The target is an HPt domain-containing protein from Spirochaetia: MAETSPVLDSDTIGKLRALNRPGKKDLVEELSELFFSDSPALLDTAQGCLESQDYDGLYKAIHRLKGSALYIGGAQLGELCQKIMASAKAEDENALSSEMQDLKPAYDRLAQALKSETSGG

The starting design is a 64-residue minibinder: SPKGYPIHRRYAEKIRDRVLEHLPELPNAEARLRFLEENKSLYLGAGDAANADVFARLQRIARQ

Backbone model:
Amino acid sequence: MAETSPVLDSDTIGKLRALNRPGKKDLVEELSELFFSDSPALLDTAQGCLESQDYDGLYKAIHRLKGSALYIGGAQLGELCQKIMASAKAEDENALSSEMQDLKPAYDRLAQALKSETSGG
Amino acid sequence: SPKGYPIHRRYAEKIRDRVLEHLPELPNAEARLRFLEENKSLYLGAGDAANADVFARLQRIARQ
Repeated sequence: MAETSPVLDSDTIGKLRALNRPGKKDLVEELSELFFSDSPALLDTAQGCLESQDYDGLYKAIHRLKGSALYIGGAQLGELCQKIMASAKAEDENALSSEMQDLKPAYDRLAQALKSETSGG
Repeated sequence: SPKGYPIHRRYAEKIRDRVLEHLPELPNAEARLRFLEENKSLYLGAGDAANADVFARLQRIARQ
């Protein structure tokens, strides 16, 4: 079986749910709302930075996306973001071209998984 | 690690608020510190420095 990070890390999700309280909104749902509010702009910024060869801007946009993804258990997207950050720091255009093509699909898988974990917030 | 980004702080603050509501329900400082340790991974992936002050404050509260 291939070794890959899960789309959602069940340990992280479990820890977030352990903080839920009766009568309060689900914490995973609250954090998902932040993620959906902020992440599309980060994707757009990252793509624009790649196209303009702004590797510092690319690194920063992806670092923000990585942190947001990891807060909600997005291990697979976080792993891809880590690779892109390293490639951006190295200014490795070949690696960046390949890795950035995977970015939107990885984001979409996480978005779908979060919607399955919540009532669609 | 560099100073954290404001975007990550919003996640940390929502988690902080829930932790602050939960800590008084735990029986003693040992239980509260254990809970924080078990959940510290919720902060690590965002760039450690982003939430150091929040986590340090939670640890101080947990010790009381």

The site is mostly helical. The target offers a hydrophobic surface made of L16, L19, L27, L31, L34, F35 and Y71, along with positive charges at K15, R21, K24 and R64 and negative ones at E30 and D38. The binder meets it mainly with the first of its three helices. All structures and outcomes here are computed, with no experiment to confirm them. Each mutant is compared with the working design, the best one up to that point.

What does N39D do in the binder's second helix?

Prediction: The modelled interaction gets weaker. The asparagine only grazes target K15, while the aspartate rests against it without forming a salt bridge. Elsewhere, binder I7 loses contact with target R64. These changes do not clearly explain the decline, and N39 stays.

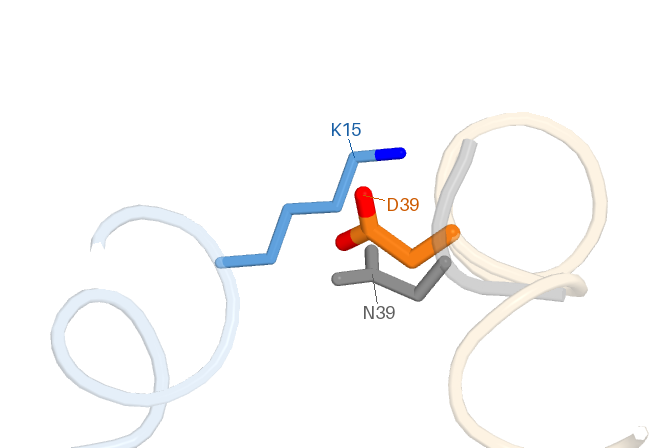
N39D beside target K15, with the old side chain in gray, the new one in orange and the target in blue. Here and below, any dashes link polar atoms that lie close in one sampled model; only those that persist from model to model count as bonds in the text.

How do Y11H in the first helix and N51G in the third fare together?

Prediction: Computed affinity falls, so the pair is dropped. Histidine keeps most of the tyrosine's neighbors but loses target I72, and its hydrogen bond goes to the backbone of target L31 instead of F35. Glycine gives up the asparagine's hydrogen bond to target Y71. This mutant cannot separate the two effects.

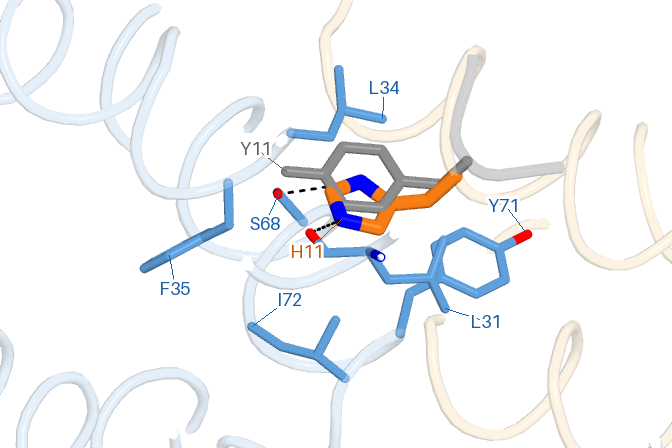
Y11H among target L31, L34, F35, S68, Y71 and I72.

Does H22Q in the first helix make a difference?

Prediction: Modelled affinity is about the same. The histidine has no lasting contact, whereas glutamine hydrogen-bonds to the backbone of target L19 and leans on target R21. Losses elsewhere, including a backbone hydrogen bond from binder E21 to that arginine, may offset the gain. H22 stays.

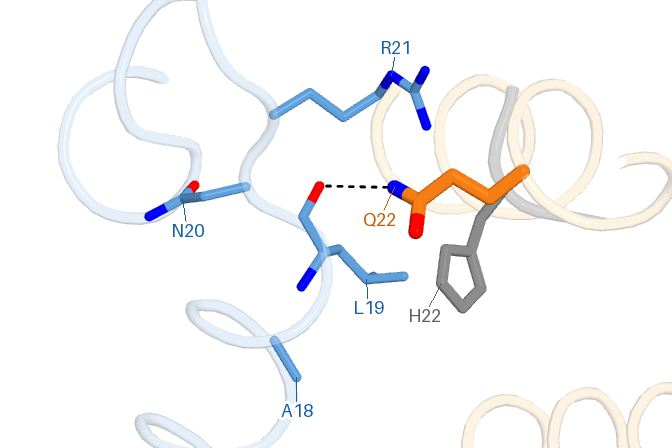
H22Q near target A18, L19, N20 and R21.

What happens with Y5D, in the loop before the first helix?

Prediction: The modelled interaction gets stronger, and Y5D enters the working design. Tyrosine lies against target H63 and R64, with a hydrogen bond to the histidine. Aspartate forms a salt bridge with target R64, while binder H8 takes over contact with target H63. The charge pairing is a plausible source of the gain.

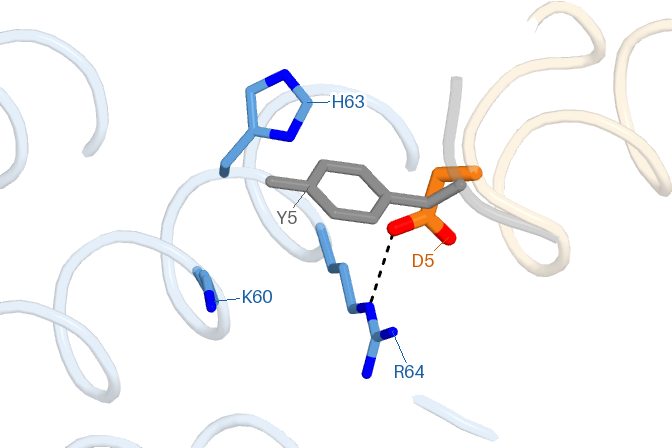
Y5D with target K60, H63 and R64.

What about another aspartate nearby, H8D?

Prediction: Computed affinity falls, and H8 stays. The histidine, early in the first helix, hydrogen-bonds to the backbone of target H63 and R64 and touches target G67. Aspartate trades these for a salt bridge to target R64, but it also sits close to target D38. Repulsion between the acids probably outweighs the new pairing.

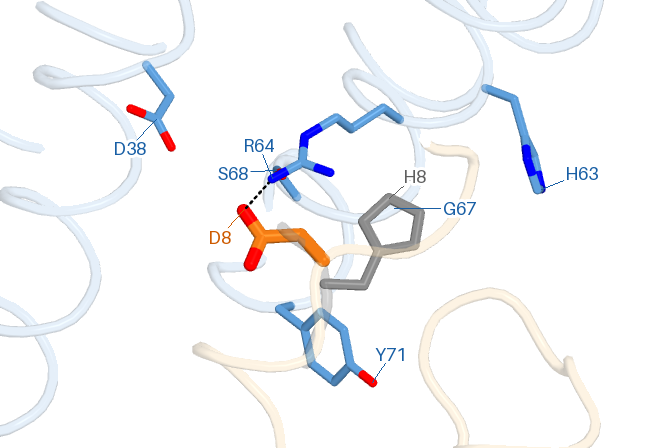
H8D with target D38, H63, R64 and G67.

How does N51G do on its own?

Prediction: Modelled affinity rises, and the edit is carried forward. The asparagine's hydrogen bond to target Y71 gives way to one from the glycine backbone, and binder D48 now bonds to the same tyrosine. Removing the side chain may let this region settle closer. The result points to Y11H as the likelier problem in the earlier pair, where the glycine makes no such bond.

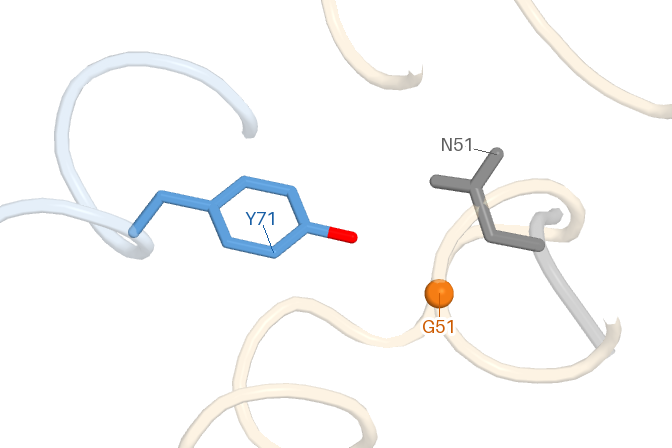
N51G next to target Y71.

What does D5W do to the opening loop?

Prediction: The modelled interaction gets far weaker, so D5 stays. Tryptophan gives up the salt bridge and only brushes target R64, and binder G51 loses its hydrogen bond to target Y71. The likely trouble is that the ring offers almost nothing in place of the aspartate's hold on the arginine.

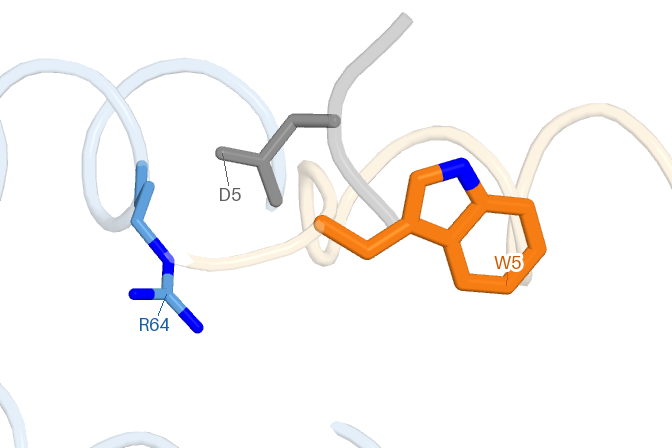
D5W beside target R64.

What comes of combining R18I in the first helix with Y43F in the second?

Prediction: Computed affinity rises, and both edits join the working design. Arginine reaches across target L27, with hydrogen bonds to target N20 and the K25 backbone and a salt bridge to target E30. Isoleucine instead nestles against target L19 and R21. Binder position 43 hardly reaches target Y71 with either ring. That suggests nonpolar packing at position 18 matters more, although neither edit is tested alone.

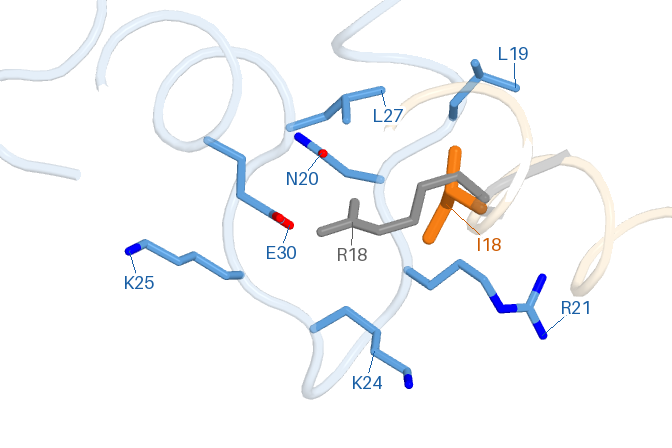
R18I among target L19, N20, R21, K25, L27 and E30.

Does the charge reversal E25R, late in the first helix, matter?

Prediction: The modelled interaction is essentially unchanged. Glutamate forms a salt bridge with target R21, while arginine finds no stable partner. The bridge may be dispensable because binder E21 also pairs with that residue. The working design keeps E25.

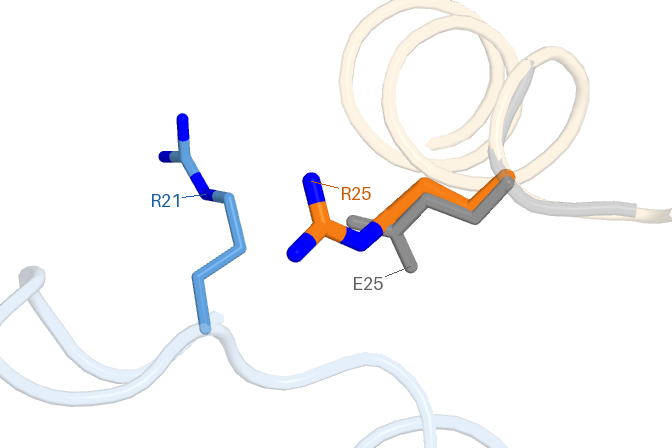
E25R near target R21.

How does the first helix respond to R10V?

Prediction: Computed affinity holds about level, and R10 stays. Valine preserves the contact with target L34 but cannot form the salt bridge to target D38. Either that bridge adds little, or new contacts, such as binder I7 against target D38, make up for it.

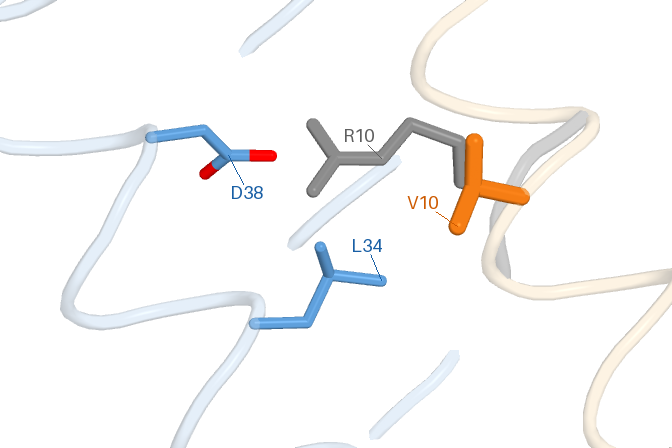
R10V with target L34 and D38.

What if E25Q is paired with L42F in the second helix?

Prediction: Modelled affinity falls, and neither edit is kept. Glutamine loses the salt bridge to target R21. Phenylalanine keeps the leucine's contacts with target K15 and L16 but shifts from target T12 to L19, which binder V19 and F35 no longer touch. Since E25R loses the same bridge without penalty, crowding by the ring is the more probable cause.

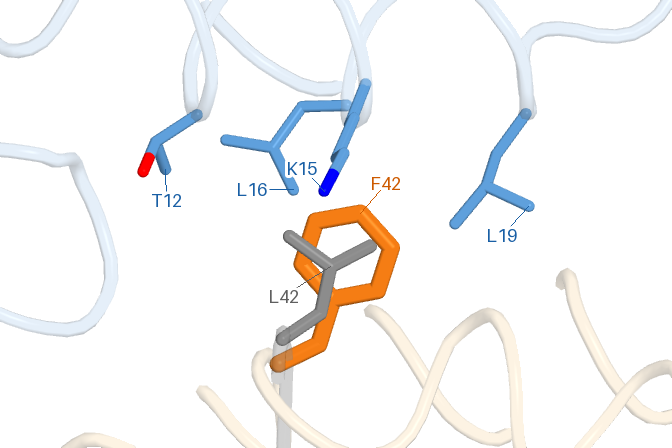
L42F among target T12, K15, L16 and L19.

What does D5Y, a return to the starting residue, do now?

Prediction: The modelled interaction is about as strong as before, and D5 stays. Tyrosine exchanges the salt bridge for a hydrogen bond to target H63 while remaining against target R64. Aspartate's earlier advantage therefore seems to depend on the rest of the binder, though the contacts do not show why.

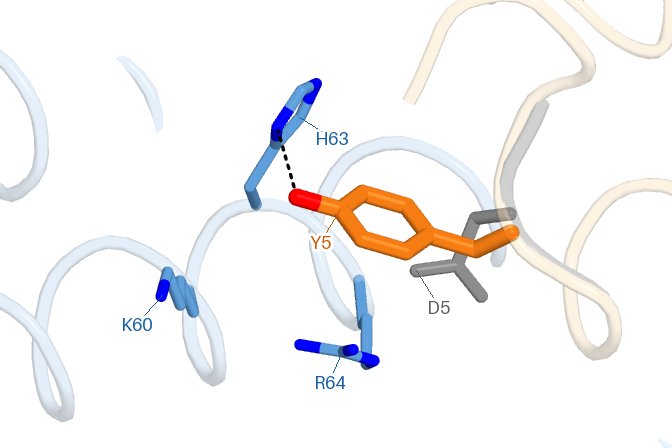
D5Y with target K60, H63 and R64.

What is the effect of Y11M, facing the target's hydrophobic surface?

Prediction: Computed affinity hardly moves. Methionine loses the tyrosine's contact and hydrogen bond with target F35 but still fits among target L31, L34, S68 and Y71. Filling this space with a largely nonpolar side chain appears to count for more than the hydroxyl does. Y11 is retained.

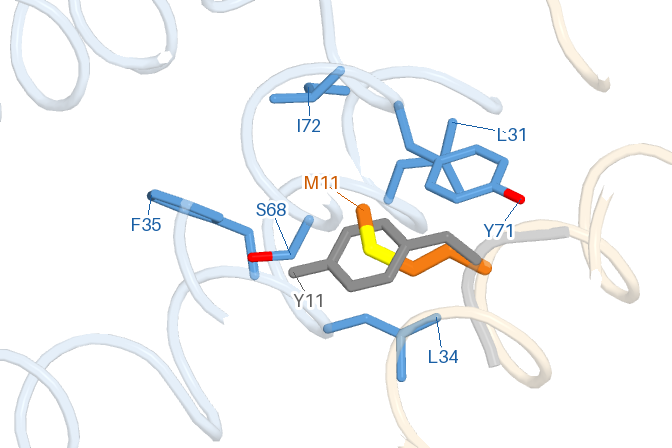
Y11M among target L31, L34, F35, S68 and Y71.

How do E21Q and E25D, a helical turn apart, behave together?

Prediction: Modelled affinity stays much the same, and both glutamates remain in the working design. Glutamine still touches target R21 and K24 but no longer forms salt bridges with them. The shorter aspartate keeps its pairing with target R21. The charge at binder position 21 seems optional, at least with an acid nearby.

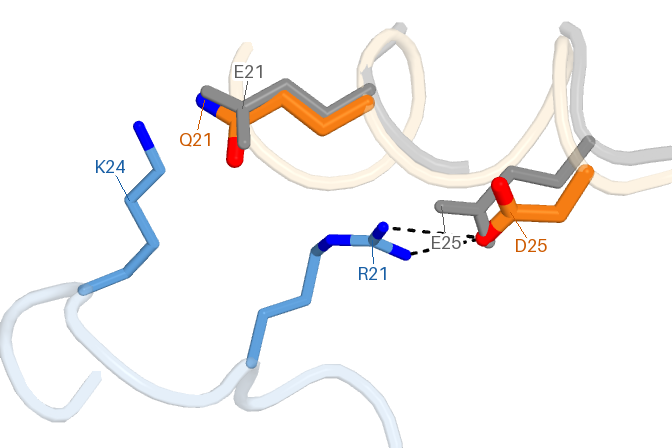
E21Q and E25D facing target R21 and K24.

What follows from A12M in the first helix plus N39G in the second?

Prediction: Computed affinity falls sharply, and the pair is set aside. Alanine sits against target Y71, which the longer methionine only skims. Binder position 39 makes marginal contact before and after, while binder I15 and I18 lose target L16 and L19, respectively. Methionine may be too large for its space, glycine may loosen the helix, or both.

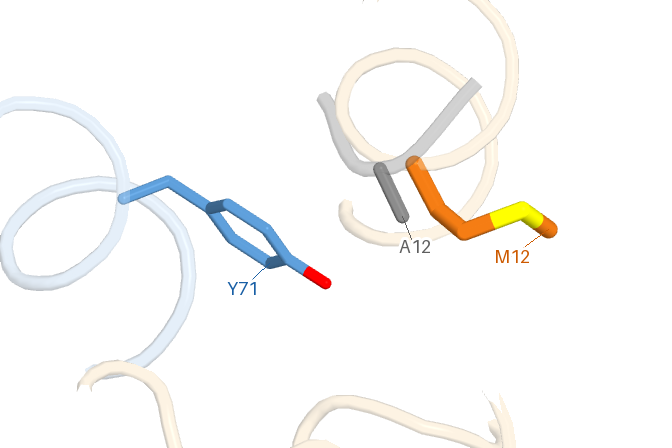
A12M next to target Y71.

What does a nonpolar residue do at position 8, with H8L?

Prediction: There is no clear change in the modelled interaction, and H8 stays. Leucine gives up the hydrogen bonds to the target backbone but lies along target R64, G67 and S68. Those bonds look replaceable, which supports the idea that H8D suffers from its charge.

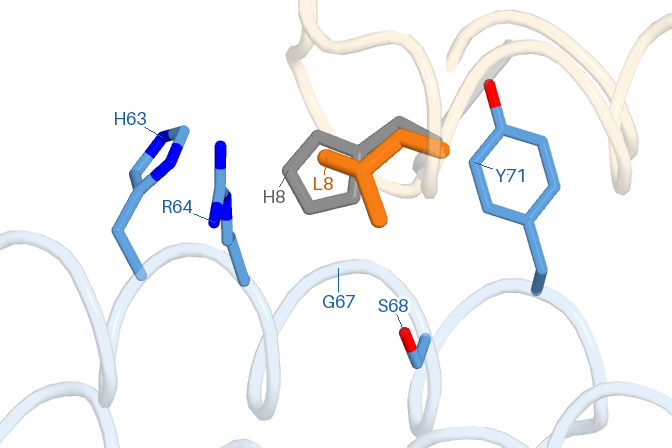
H8L with target H63, R64, G67 and S68.

Does K14R, in the middle of the first helix, change anything?

Prediction: Computed affinity is roughly unchanged, so K14 remains. Both side chains form a salt bridge with target E30 and touch target L31. Arginine also rests against the glutamate, but appears to do much the same job.

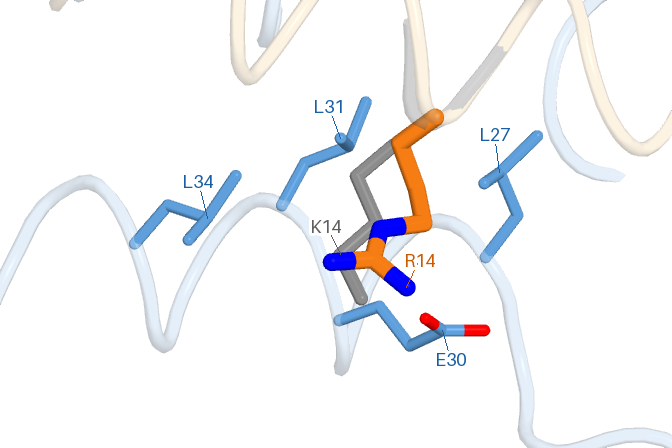
K14R with target L27, E30, L31 and L34.

Where do I15V and I18Y, both in the first helix, leave the design?

Prediction: Modelled affinity stays about even, and the pair is not adopted. Valine keeps contact with target L31 but falls short of target L16. Tyrosine stays on target L19, trades target R21 for K24 and L27, and hydrogen-bonds to the target's K25 backbone. The edits could each be neutral, or they could cancel.

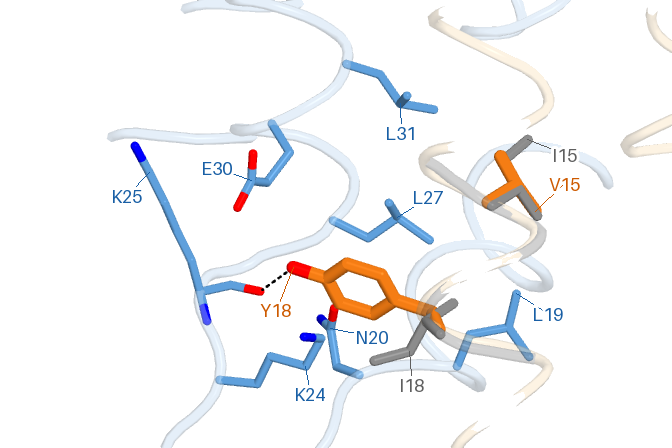
I15V and I18Y with target L19, K24, K25, L27 and L31.

The best design overall carries Y5D, R18I, Y43F and N51G. Its interface is modelled with confidence, and its predicted affinity is far above that of the start.

Its sequence is: SPKGDPIHRRYAEKIRDIVLEHLPELPNAEARLRFLEENKSLFLGAGDAAGADVFARLQRIARQ

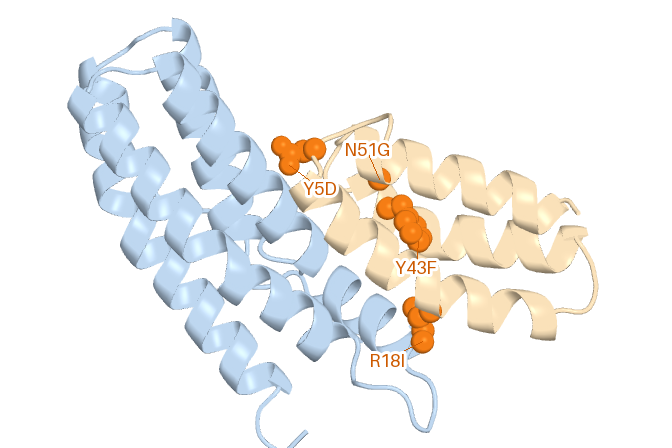
The final complex, with the target in pale blue, the binder in pale orange and the side chains that differ from the start as orange spheres.

The predictions favor a binder whose first helix lays nonpolar side chains along target L16, L19, L31 and L34. Binder position 11 suits tyrosine or methionine, with I15, I18 and V19 continuing the strip and L42 supporting it from the second helix. Near target Y71, they favor small binder residues: glycine at 51 and probably alanine at 12. Binder position 5 does best when it engages target R64, as aspartate or tyrosine can, and position 8 accepts histidine or leucine. Either lysine or arginine serves at 14, while the salt bridges from 10, 21 and 25 each appear dispensable.

The predictions argue against tryptophan at binder position 5, aspartate at 39, and aspartate at 8, close to target D38. Histidine at 11, methionine at 12, glycine at 39 and phenylalanine at 42 also look worth avoiding, although the evidence against each comes only from paired edits.